Biochemist: The target is a GAF domain-containing protein from Actinomycetes, possibly just one domain of it.

Target sequence: MTTRREQRLAQTFVTLSDTLVDDFDVLDFLTLLAERATTLLEVTAAGVILSDQRGGWHPTAASTEDAHLLQLLATQTHEGPCQDSITTSAPVTSSDLSTEHARWPTFSEAAVSAGFHTAAAVPMRLRRQTIGALTLLDTTPAAVDTNGVQLGQALADQATVGLLHHRALRREETLSEQLQATLHHRVVIEQAKGILAEAGNLTMQQAFQLLREHARVHDRHLTDLANSLTNRTTQPADLLTARPDPTPHNQE

Starting binder: DEKERKLKRNRRTLRVLERFLKHWERELKDTDDDKMRKFYSFFVRIYRIAIKKVERKIKELKE

Structural biologist: However plausible they look, the structures and binding effects here are all computed, not measured.

Biochemist: What happens when the starting binder, our first template, receives F20E and A50S?

Structural biologist: The pair is predicted to destabilize the complex severely, leaving no reliable binding mode. In the template, F20 on helix 1 rests against the target's L20, V161 and H165, while A50 on helix 2 meets its A10. Putting charged or polar groups at these largely nonpolar contacts is probably costly, though either mutation could be responsible.

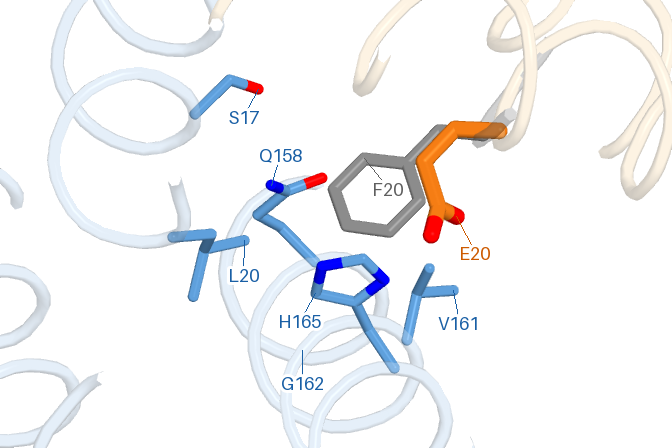
F20E laid onto the template's pose near target L20, V161 and H165, with the old side chain gray, the new one orange and target residues blue. Dashes in these pictures mark polar contacts in a single prediction; some don't hold up in repeat predictions, and the text doesn't count them.

Biochemist: And R9K with I49F?

Structural biologist: Strong destabilization is predicted, with no trustworthy placement of the binder. The template's R9 makes a salt bridge and a backbone hydrogen bond with target D18, and its I49 touches target T2 and A10. Lysine keeps the charge but offers fewer bonding geometries, and phenylalanine may be too bulky.

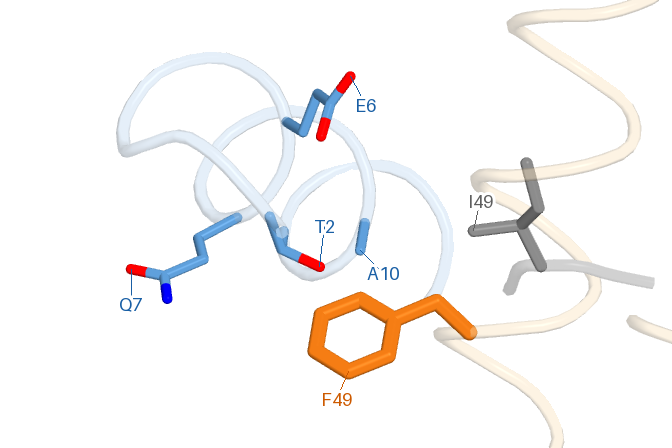
I49F with target T2, E6, Q7 and A10.

Biochemist: How does a candidate with W24M, Y47A and A50I fare?

Structural biologist: It is predicted to destabilize the complex greatly, and its pose is uncertain. Binder W24 normally covers target D157 and V161, while binder Y47 leans on target F13 and hydrogen-bonds to Q158. Removing both rings plausibly hollows out the interface, and isoleucine may crowd target A10.

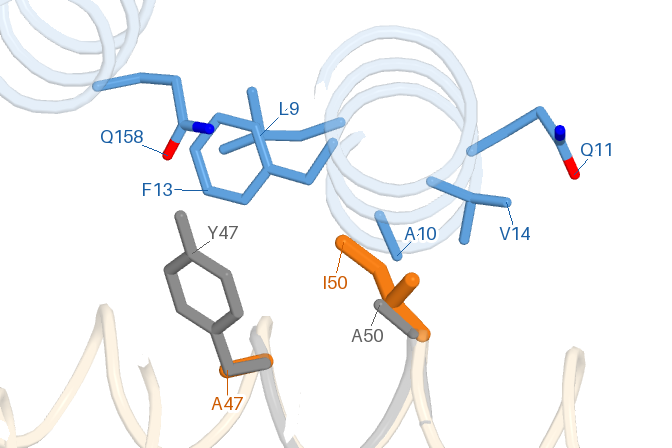
A50I and Y47A laid onto the template's pose near target A10, F13 and Q158.

Biochemist: What about M36D and R45K, both on helix 2?

Structural biologist: Together they are predicted to stabilize the complex substantially, so this becomes the template. Lysine keeps the arginine's salt bridge to target E6, lies against that residue, and adds a hydrogen bond to the backbone of target M1. Neither residue at binder position 36 makes a persistent contact here. The extra bond may help, but neither mutation is seen alone.

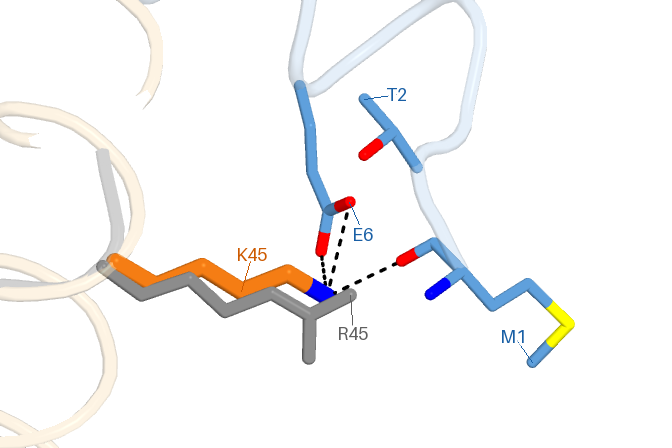
R45K with target M1, T2 and E6.

Biochemist: Next, R9Q, R12K and V16L on helix 1?

Structural biologist: The trio is predicted to stabilize the complex and is carried forward. Binder Q9 gives up the salt bridge to target D18 and the contact with V21, but keeps the backbone hydrogen bond. Binder K12 preserves the salt bridge to target D22. Binder L16 touches target S17, L20 and V21, as valine does, and also reaches H165. Which change matters is unresolved.

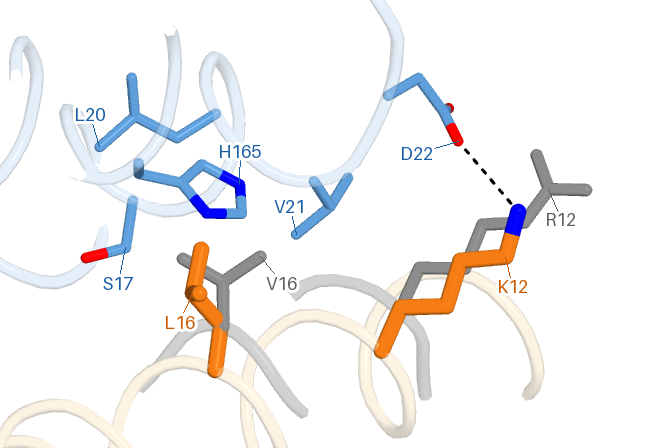
V16L and R12K with target L20, V21, D22 and H165.

Biochemist: What do N10L and W24Y do?

Structural biologist: They are predicted to destabilize the complex sharply. Binder position 10 has no lasting target contact either way. Tyrosine only grazes target A154 and D157, where tryptophan covers D157 and V161, and binder F20 trades target L20 and H165 for Q158. The larger ring may hold this region in place, although N10L could contribute.

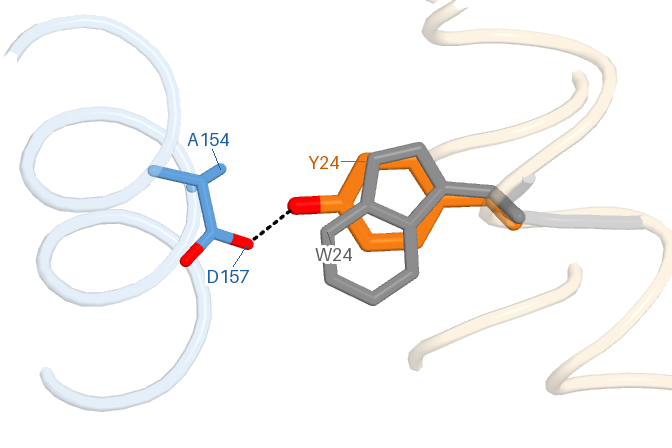
W24Y near target A154 and D157, with the old binder laid onto the new pose.

Biochemist: And T13I alone?

Structural biologist: Predicted stability is essentially unchanged, so the template stays. Threonine's hydrogen bond to target D18 disappears, while isoleucine lies against target S17, D18 and V21. Added packing may offset the lost bond and the small contact losses elsewhere.

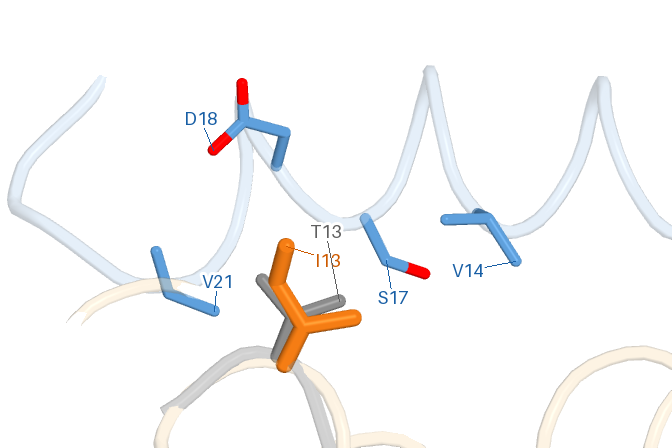
T13I with target S17, D18 and V21.

Biochemist: What about D32V, in the binder's loop?

Structural biologist: It is predicted to neither stabilize nor destabilize the complex. Neither side chain engages the target consistently, which probably explains the tolerance.

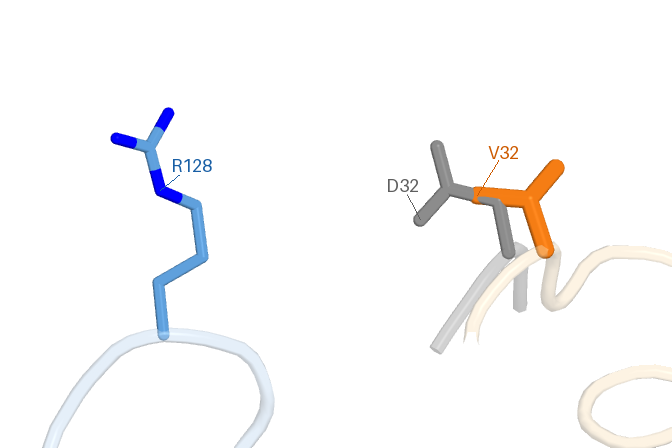
D32V with target R128.

Biochemist: Suppose we combine L16N, F20M and I49V.

Structural biologist: A large destabilization is predicted. Asparagine hydrogen-bonds to the backbone of target S17 and L20 but loses leucine's contacts with V21 and H165. Methionine keeps target L20 and V161 but also loses H165, and valine no longer reaches target T2. The new hydrogen bonds apparently cannot make up for thinner packing.

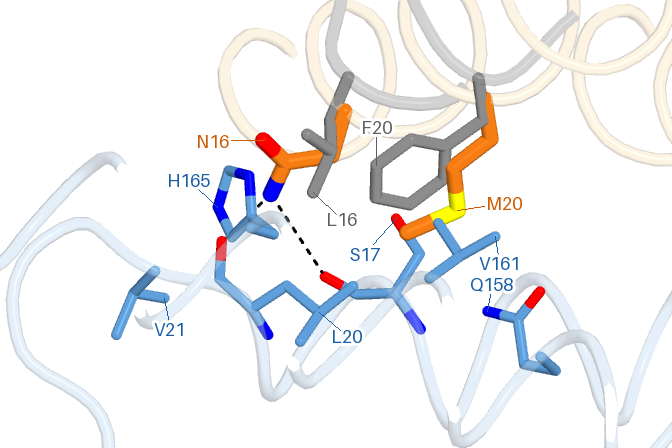
L16N and F20M with target S17, L20, V21, V161 and H165.

Biochemist: How about K53R?

Structural biologist: No real change in stability is predicted. Arginine retains lysine's hydrogen bond to target Q7 and adds one to Q11, but loses packing against Q7 and A10. Either long, basic side chain seems to suit these glutamines, and the template keeps lysine.

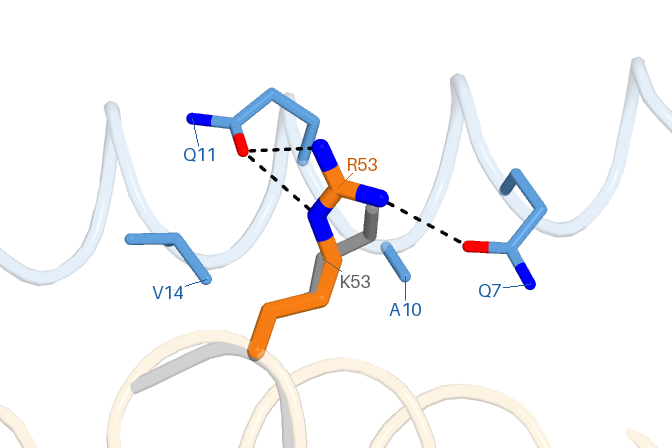
K53R with target Q7, A10 and Q11.

Biochemist: And F43Y on helix 2?

Structural biologist: This mutation is predicted to stabilize the complex, and it joins the template. The ring still lies against target A154 and D157, while the new hydroxyl allows hydrogen bonds to D157 and the backbone of Q153. Its contact with target F13 goes, and binder F39 loses target A154 and D157. The hydrogen bonds likely outweigh those losses.

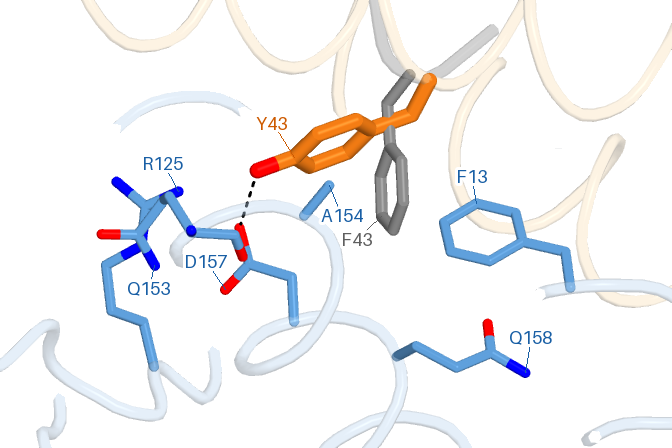
F43Y with target F13, Q153, A154 and D157.

Biochemist: What comes of L17Y with H23W?

Structural biologist: The prediction is that they destabilize the complex heavily, with no dependable docking arrangement. In the template, L17 sits against target S17, and H23 just brushes target V161 and L164. Both replacements are larger, so crowding is a possible cause.

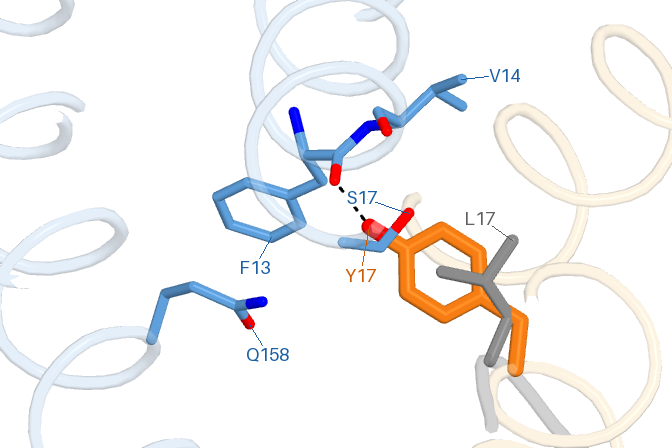
L17Y with target F13, V14, S17 and Q158.

Biochemist: What about E27Q on helix 1?

Structural biologist: The complex is predicted to be about as stable as before. Glutamate forms a salt bridge with target R127, whereas glutamine finds no regular partner. That bridge therefore seems to contribute little, though the template retains it.

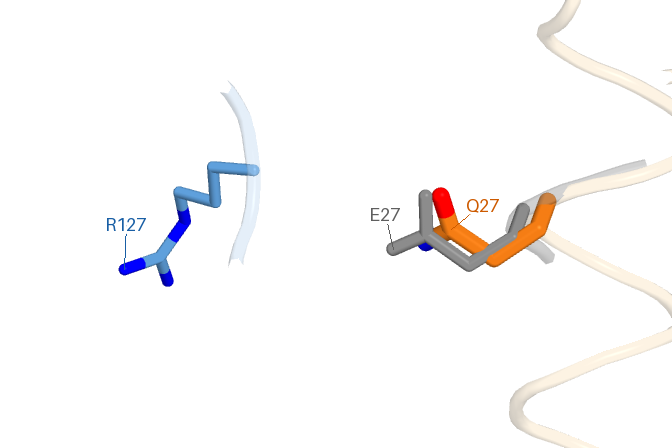
E27Q with target R127.

Biochemist: And E27L, A50E and K57G together?

Structural biologist: They are predicted to destabilize the complex drastically, and no convincing pose emerges. The bridge from binder E27 already looks dispensable, and binder K57 only skims target V14. I suspect A50E, which puts a larger, charged group against target A10, although glycine could also weaken helix 2.

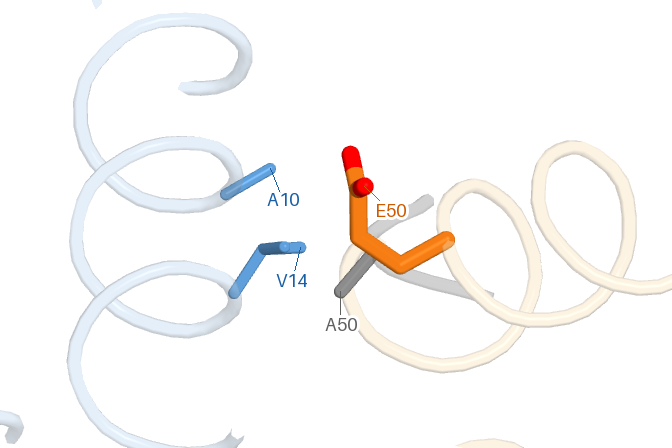
A50E with target A10 and V14.

Biochemist: What if L16V restores the original valine?

Structural biologist: Predicted stability hardly moves, and leucine stays. Valine keeps target S17, L20 and V21 but loses H165, which binder R19 now touches. Either hydrophobic residue seems adequate, so V16L alone probably does not explain the earlier trio's gain.

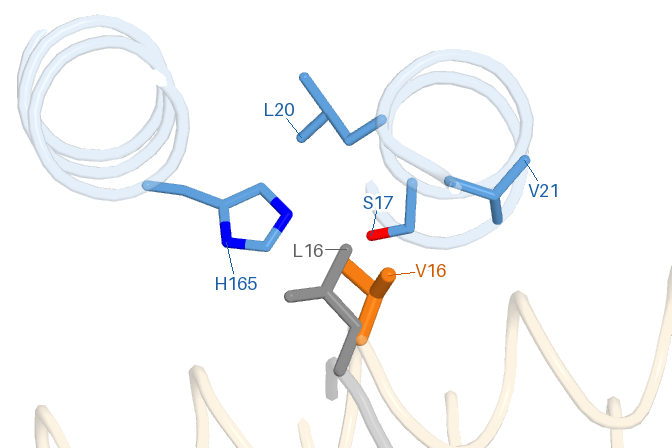
L16V with target S17, L20, V21 and H165.

Biochemist: How does I49L compare?

Structural biologist: It is predicted to leave stability much the same. Leucine keeps target T2 and exchanges A10 for E6, while binder E27 loses its bridge to target R127. An aliphatic side chain of the same size apparently serves equally well.

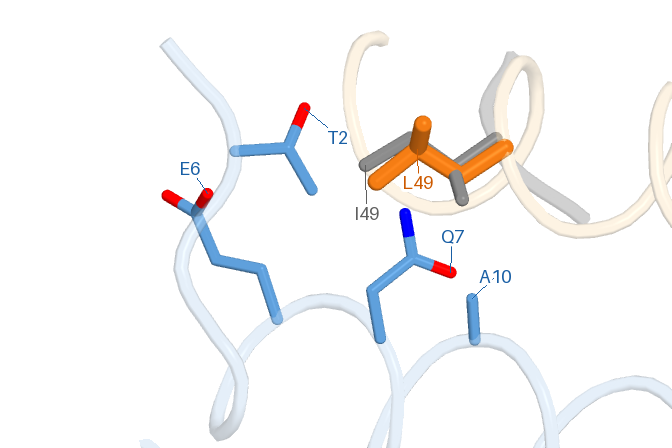
I49L with target T2, E6 and A10.

Biochemist: And Q9M with R19A?

Structural biologist: Neither stabilization nor destabilization is predicted. Methionine loses glutamine's hydrogen bond to the backbone of target D18 and only lightly meets D18, V21 and D22. Alanine removes arginine's glancing contact with target H165. Both binder positions appear peripheral in this template.

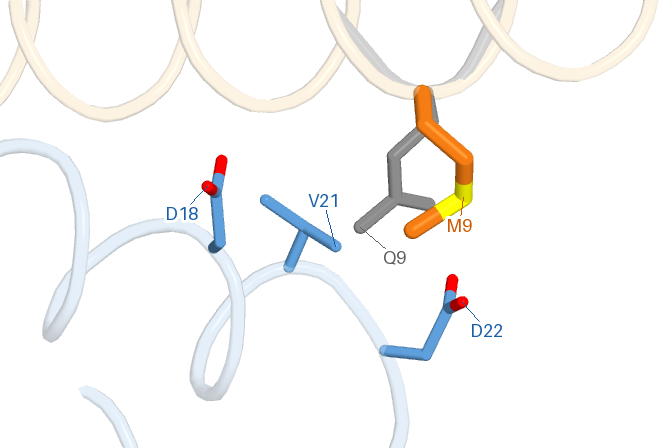
Q9M with target D18, V21 and D22.

Biochemist: What does T13H do?

Structural biologist: Its predicted effect on stability is negligible. Histidine replaces threonine's bond to target D18 with hydrogen bonds to S17 and the backbones of V14 and D18, and it reaches V21. Meanwhile, binder L17 and A50 lose touch with target S17 and A10, respectively. As with isoleucine here, gains and losses may cancel.

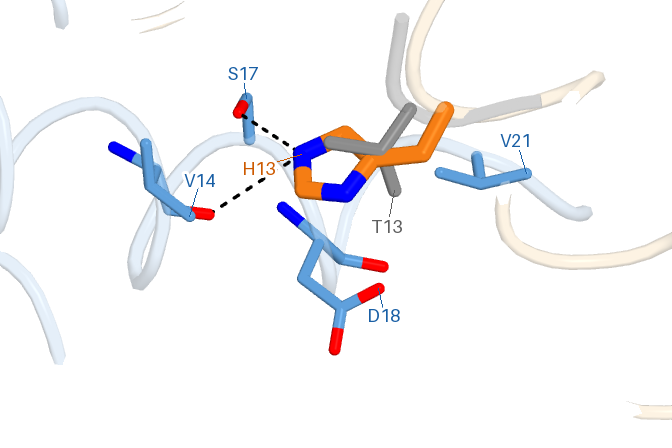
T13H with target V14, S17, D18 and V21.

Biochemist: Which design comes out best overall?

Structural biologist: The template carrying R9Q, R12K, V16L, M36D, F43Y and R45K. Together, these mutations are predicted to stabilize the complex greatly relative to the start, and the interface is modelled with confidence. In this model, binder D36 also forms a salt bridge with target R125.

Final binder: DEKERKLKQNRKTLRLLERFLKHWERELKDTDDDKDRKFYSFYVKIYRIAIKKVERKIKELKE

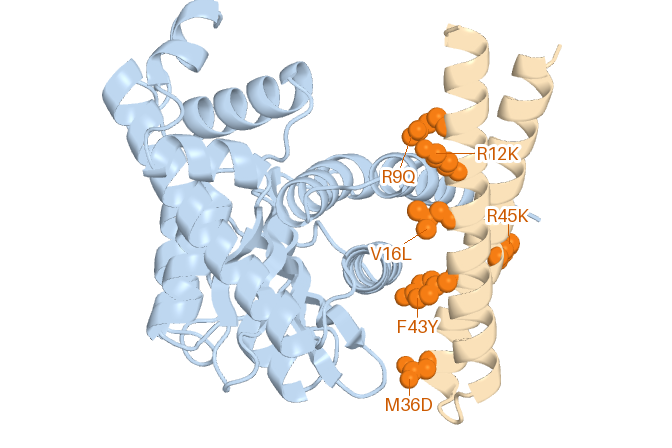
The whole final complex, with the target pale blue, the binder pale orange and side chains that differ from the start as orange spheres.

Biochemist: So what does this target want from a binder?

Structural biologist: The predictions favor a closely fitted hydrophobic center with polar contacts around it. On binder helix 1, that means leucine or valine at 16, against target L20 and V21, and the aromatic F20 and W24, which share target V161. On helix 2, binder I46 and Y47 cover target F13, isoleucine or leucine at 49 meets target T2, and the small A50 faces target A10.

The clearest single predicted gain is tyrosine at binder position 43, hydrogen-bonding to target Q153 and D157. The favored design also pairs its K12, D36 and K45 with target D22, R125 and E6, respectively, although their separate contributions are unknown. Lysine or arginine at binder position 53 suits target Q7 and Q11, and binder positions 9, 13, 19, 27 and 32 tolerate at least some substitution.

Biochemist: And what should a designer avoid?

Structural biologist: The predictions disfavor candidates that shrink the aromatic side chains at binder positions 20, 24 or 47, make 16 or 20 polar, enlarge 50, or put bulky rings at 17, 23 or 49. Each warning comes from combined mutations, so individual blame remains an inference. Extra hydrogen bonds are not enough by themselves: the models favor them where the central packing survives.